Scientist: The binder covers a patch of exposed strands and nearby loops on a Chryseobacterium 2'-5' RNA ligase.

The target sequence: MREFTEKDLYELAEKIEEFKAKNSQAIKQPHITIGYQGDIESTNYANQIANRLTESGNNIESIILFSSGNAEDHYSISSAPDNSILVEIFSEK

The starting minibinder: HTVTLYEVIFMRKGTDELFYYTYLQDGDSIFVLSGEPEFSPEDMTEDGLREIAANDYRVFVRRRLVEVQ

The two are predicted to dock like this:
């Protein structure tokens, strides 16, 4: 089970702010979408992230995401179909 | 009596083109509410969606319980 640490939160918040700054015209929704695969481990990790972001004052929506299976990072940041910020959670190998 | 509503969004890789497929599932029964004809209820399994996601689309699924009757 992956743990989402204080260091991880700081890094994620920084990446979100960088993405907003670079993509301010494209991001049209104020909430953050967390996309994760439906297995127990990925769900637990996604819930940890959602809880920490909510404590920081963000509105969180969640969605199940089926994506390519090979990622070396725990997550990536991009745009969701609704033009919110997407934090895509990759499955642990 | 509750059933599960599935809202599936297919985003074509490389173009951000979106296609929607919405259905209800009650046990083994699937009732299509809307969707492009190139997708079928047989595709709406975990293995089917993973295969689609491995090829041409990113696949987003939202599900919720819905009361009926």
């Amino acid at each position: 089970m992956r743990e989402f640490t204080e260091k991880d939160l700081y890094e994620l918040a920084e990446k979100i702010e960088e993405f907003k700054a670079k993509n301010s015209q494209a991001i049209k929704q104020p909430h953050i979408t967390i996309g994760y695969q439906g297995d127990i481990e990925s769900t637990n990790y996604a819930n940890q992230i959602a809880n920490r972001l909510t404590e920081s004052g963000n509105n969180i929506e969640s969605i199940i995401l089926f994506s390519s299976g090979n990622a070396e990072d725990h997550y990536s940041i991009s745009s969701a179909p609704d033009n919110s910020i997407l934090v895509e959670i990759f499955s642990e190998k | 009596h509750t059933v599960t509503l599935y809202e599936v969004i297919f985003m074509r890789k490389g173009t951000d083109e979106l296609f929607y497929y919405t259905y209800l599932q009650d046990g083994d029964s699937i009732f299509v509410l809307s969707g492009e004809p190139e997708f079928s209820p047989e595709d709406m399994t975990e293995d089917g969606l993973r295969e689609i996601a491995a090829n041409d689309y990113r696949v987003f699924v939202r599900r919720r319980l819905v009361e009926v009757q």

How do they meet?

Colleague: All structures and binding changes here come from computational modelling, not measurement. The binder's fourth strand pairs with the target backbone at I64 and F66, and its helix lies over that same F66. Binder I9, M11, L18 and F60 gather around target P81.

Scientist: What does the binder substitution D47E do in the helix?

Colleague: It is predicted to be tolerated, with little change. Neither acid makes steady contact with the target, and the charge is preserved. The starting design remains the parent sequence, the one each candidate is built on and compared with.

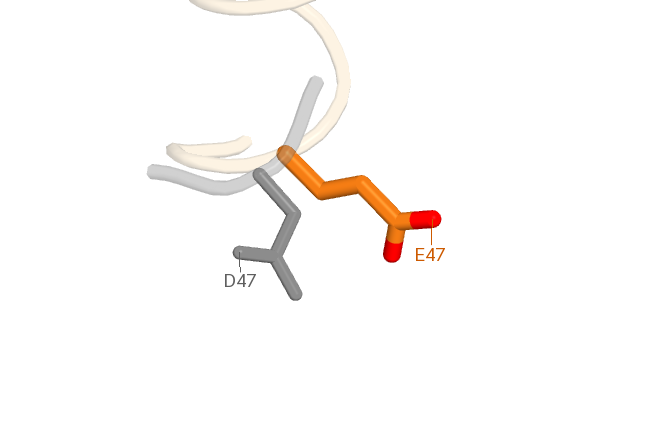
D47E has no target residue close enough to draw; close-ups show old side chains in gray, new ones in orange and target residues in blue. Dashes in these pictures mark polar contacts in a single prediction; a bond that most other predictions lack is treated as absent in the text.

Scientist: And F60R/R62K, in the fourth strand?

Colleague: The pair is predicted to weaken binding and is dropped. Binder F60 nestles among target I63, L65, P81 and L86, while R62 rests on I63. The candidate has no reliable pose. A charge in that hydrophobic patch is a plausible cause, though the two changes aren't separated.

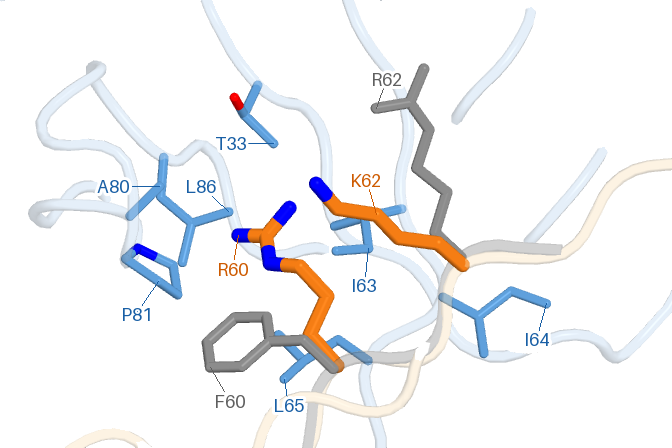
F60R/R62K, overlaid on the parent's pose, near target I63, L65, P81 and L86.

Scientist: What about E46D/F60L, in the helix and fourth strand?

Colleague: Expected affinity falls, and the parent stays. Both side chains shrink, so they may reach less well: binder 46 toward target F66, and 60 into its hydrophobic patch. The binder's placement is too uncertain to confirm that.

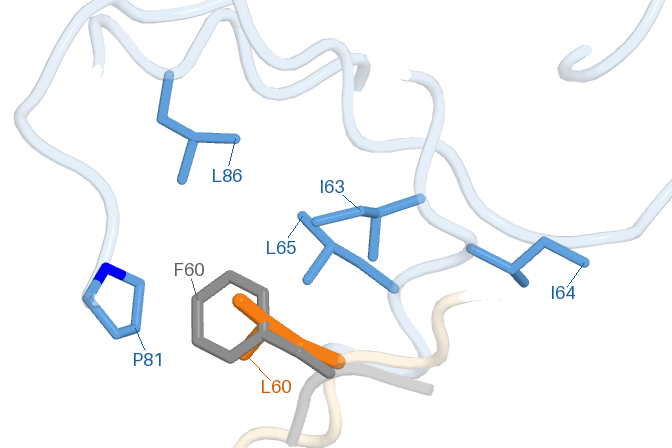
F60L beside target I63, I64, L65, P81 and L86.

Scientist: What happens with A53W, in the helix?

Colleague: It is predicted to strengthen binding greatly and becomes the parent sequence. Oddly, the alanine touches target F66, whereas the tryptophan has no steady contact. Instead, binder A54 settles against target F66 and S67, binder K13 hydrogen-bonds to S67, and binder E46 mostly leaves F66. The benefit may come indirectly, from reseating the helix.

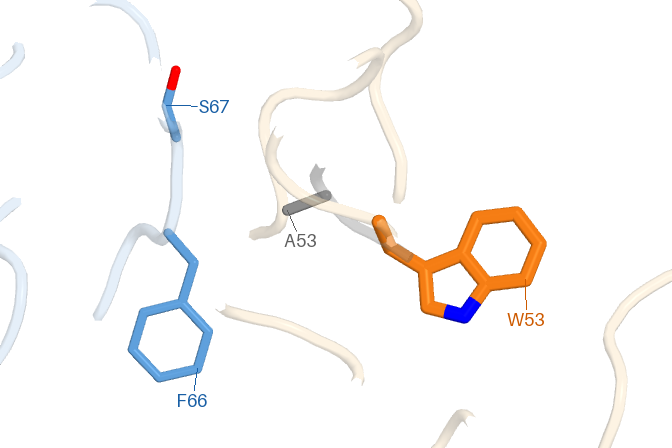
A53W beside target F66 and S67.

Scientist: Then E46R, earlier in that helix?

Colleague: This is predicted to be very damaging, so it isn't kept. The glutamate only grazes target F66, and with arginine no dependable complex emerges. Losing so marginal a contact doesn't explain the drop.

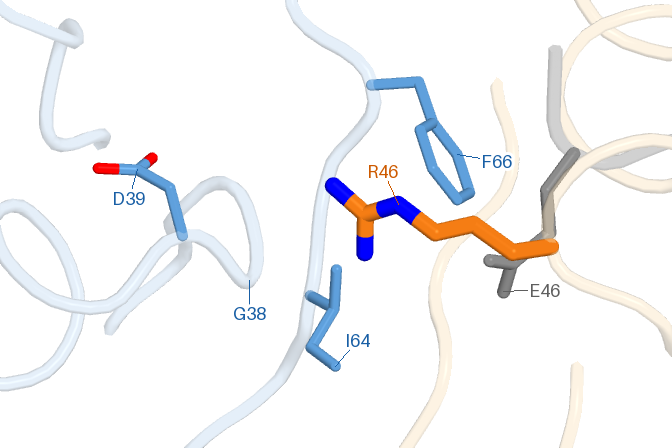
E46R near target G38, D39, I64 and F66.

Scientist: How about E46R/L49F/W53A, all in the helix?

Colleague: Together they are expected to enhance affinity, giving a new parent. Binder R46 now hydrogen-bonds to the backbone of target Q37 and lies against F66. F49 takes over leucine's contact with F66, and the restored A53 touches F66 and S67, while binder A54 loses its contacts. Arginine's effect thus appears to depend on its neighbours, and no single substitution can take the credit.

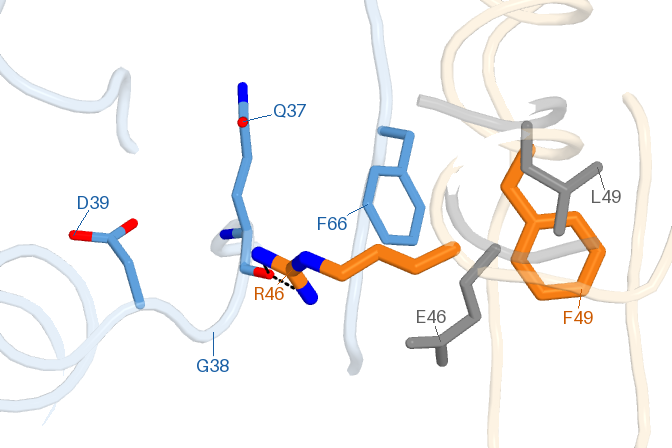
E46R and L49F with target Q37, G38, D39 and F66.

Scientist: What does F60V do in the fourth strand?

Colleague: Predicted binding weakens sharply, and phenylalanine stays. Of the ring's four target partners, valine keeps only I63. Binder I9 and L18 also lose target P81, and a new salt bridge from binder R46 to target D39 doesn't compensate. The large ring probably holds this hydrophobic cluster together, consistent with both earlier candidates that replace it.

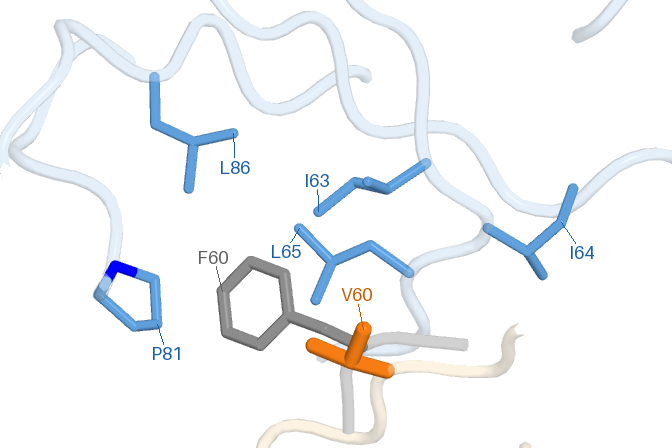
F60V among target I63, I64, L65, P81 and L86.

Scientist: And F49M, back in the helix?

Colleague: It is expected to reduce affinity greatly and is discarded. Methionine still touches target F66, although binder R58 loses contact with target L65. A rigid aromatic ring may fit against F66 better than a flexible chain, but the contacts alone hardly explain so large a loss.

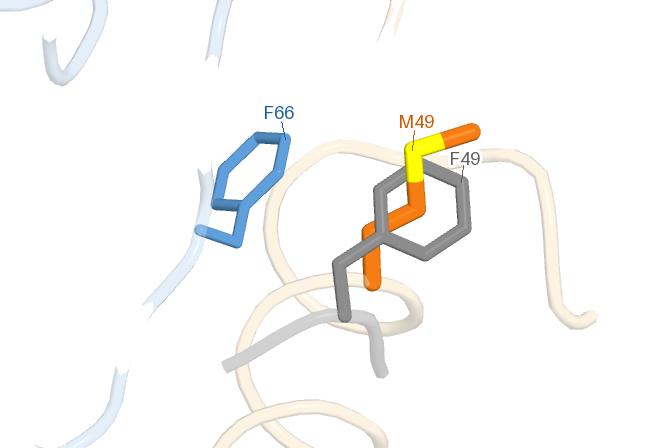
F49M beside target F66.

Scientist: What if the helix carries F49L/A53K?

Colleague: That is predicted to be strongly damaging, leaving the parent in place. Both original residues touch target F66, and A53 also meets S67. The candidate's pose is unresolved. Losing the ring or adding a charge could matter, but size alone at 53 is a doubtful explanation, given the earlier tryptophan.

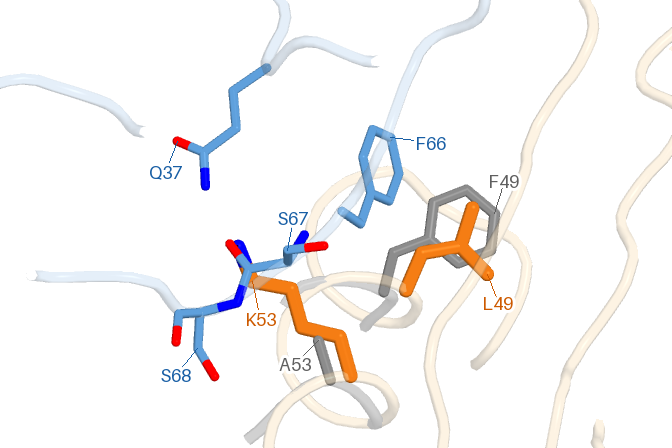
F49L/A53K near target Q37, F66, S67 and S68.

Scientist: How does I9R/R50L/V59I fare, across the first strand, helix and fourth strand?

Colleague: It is predicted to weaken binding severely and is set aside. In the parent, I9 touches target P81, R50 leans on target F66, and V59 pairs with F66's backbone. The candidate can't be placed with confidence. Arginine may suit the nonpolar proline contact poorly, but any of the three could contribute.

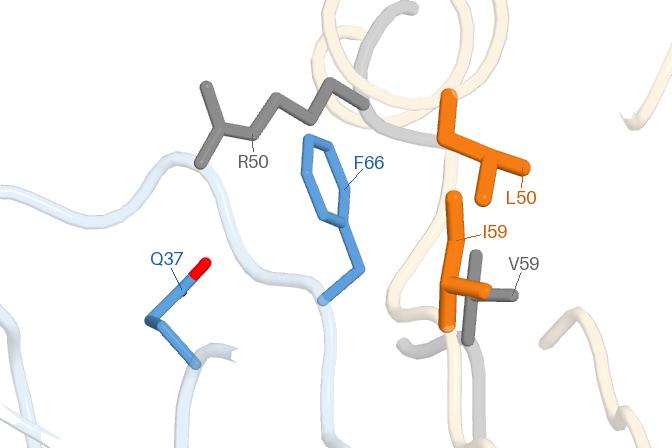
R50L and V59I near target Q37 and F66.

Scientist: And M11R/R46Y/A53E, in the first strand and helix?

Colleague: Expected affinity drops steeply, so the parent stands. The set replaces methionine at target P81, removes the arginine that bonds to target Q37, and brings an acid toward target F66 and S67. Without a trustworthy pose, those possible costs can't be disentangled.

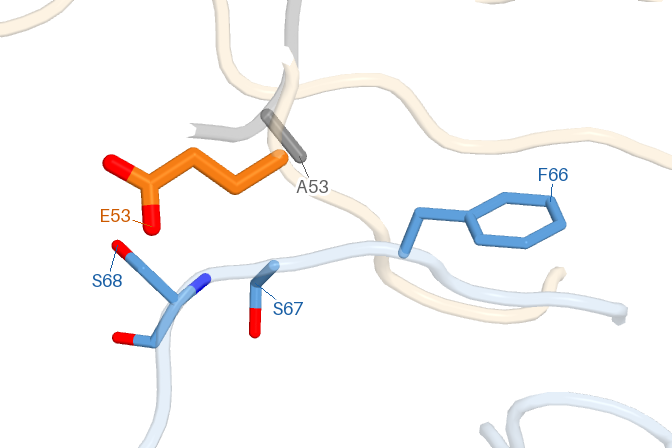
A53E, overlaid on the parent's pose, near target F66, S67 and S68.

Scientist: What about M11Q/L65P, in the binder's first and fourth strands?

Colleague: The pair is predicted to be advantageous and is carried forward. Glutamine only brushes target P81, where methionine packs, and binder position 65 has no steady contact before or after. Binder R58 gives up target L65 and a salt bridge with E88, gaining a hydrogen bond to the backbone of S79. That rearrangement may help, but which substitution drives it is unclear.

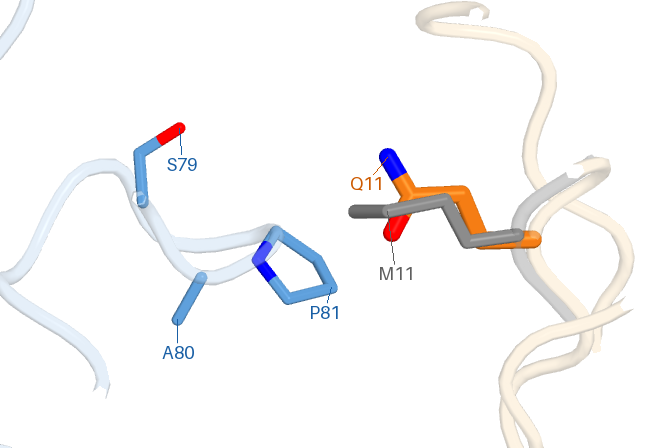
M11Q beside target S79, A80 and P81.

Scientist: What comes of V3L/L18M/F31R, in the first three strands?

Colleague: They are expected to reduce affinity and aren't adopted. Binder 18 touches target P81 as either leucine or methionine, while positions 3 and 31 have no steady target contact either way. The contacts leave this loss unexplained.

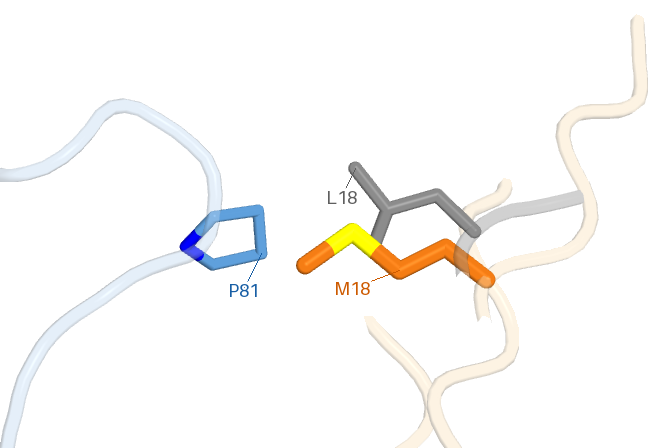
L18M beside target P81.

Scientist: And L18M/G35S, in the second and third strands?

Colleague: Predicted binding is again weaker, and the parent is retained. Methionine keeps the contact with target P81, and binder 35 remains without a steady partner, but binder R46 loses its bond to target Q37. L18M is a suspect in both candidates, though it never appears alone.

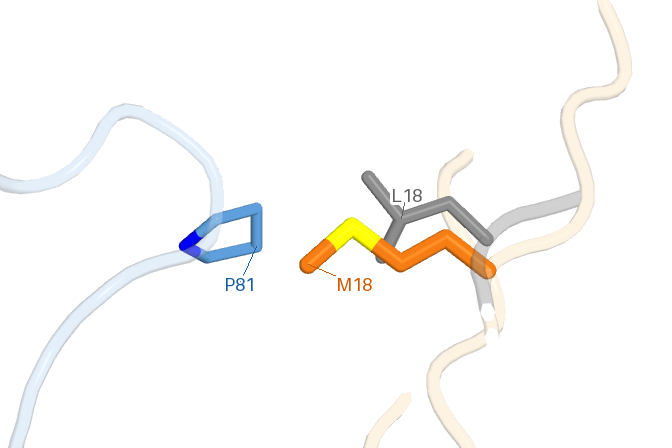
L18M next to target P81.

Scientist: What about Y6S/S29E, in the first and third strands?

Colleague: The prediction is that they are highly damaging, so neither is kept. Neither original residue steadily touches the target, yet the candidate has no convincing binding pose. Losing the tyrosine might unsettle the binder's own fold, but that is conjecture.

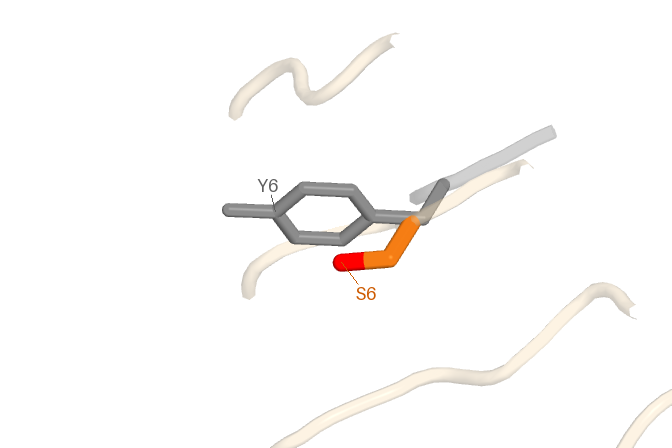
Y6S, overlaid on the parent's pose, with no target residue close enough to draw.

Scientist: And R46K/R50L, in the helix?

Colleague: This candidate is predicted to weaken binding greatly and is rejected. Lysine keeps the charge but neither of R46's contacts, with target Q37 and F66. L50 still touches F66, but binder F49 and A53 come away, and A54 meets target F66 and S67 instead. The helix seems to shift, perhaps because lysine lacks arginine's broad hydrogen-bonding group, although R50L may contribute.

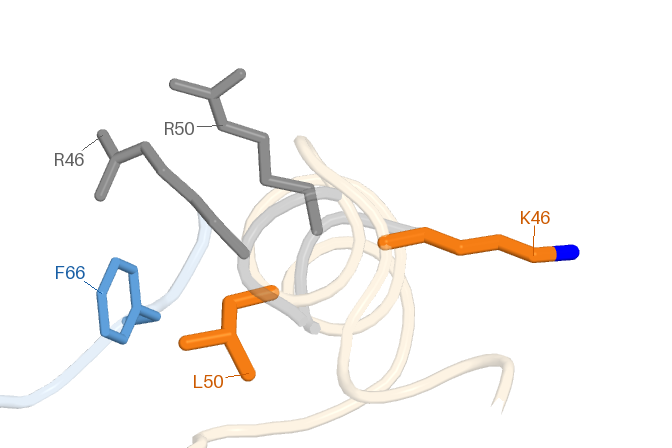
R46K/R50L near target F66, with the parent overlaid on the new pose.

Scientist: Which design comes out best overall?

Colleague: The one carrying M11Q/E46R/L49F/L65P. It has a confidently modelled interface and is predicted to bind much more strongly than the start.

Its sequence: HTVTLYEVIFQRKGTDELFYYTYLQDGDSIFVLSGEPEFSPEDMTRDGFREIAANDYRVFVRRRPVEVQ

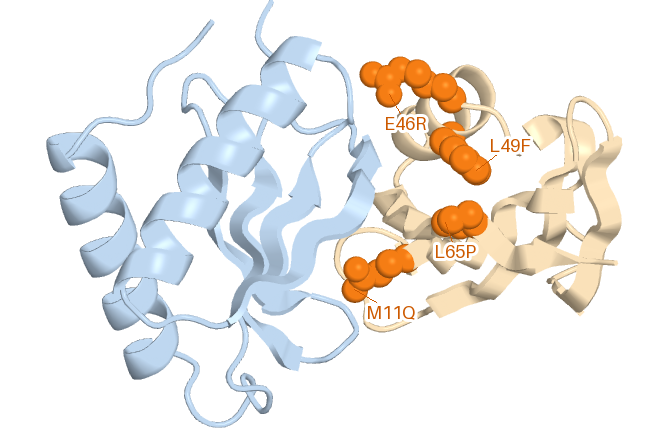
The final complex, with the target pale blue, the binder pale orange and side chains that differ from the start as orange spheres.

Scientist: So what does this target want from a binder?

Colleague: The predictions favor backbone pairing from binder V59 and V61 to target F66 and I64, with a large aromatic residue at binder 60 against target I63, L65, P81 and L86. Nonpolar I9 and L18 on the binder flank that proline.

Over target F66, they favor a helix combining R46, aromatic F49, R50 and small A53, with R46 reaching the backbone of target Q37. Polar contacts finish the edges: binder K13 to target S68, binder R58 to target S78 and S79, and binder R62 to target E61.

They argue against shrinking F60 or swapping F49 for methionine and, less directly, against adding charges at binder 9, 53 or 60. Avoid assuming that positions without target contacts are free to change, or that a helix substitution behaves the same beside different neighbours.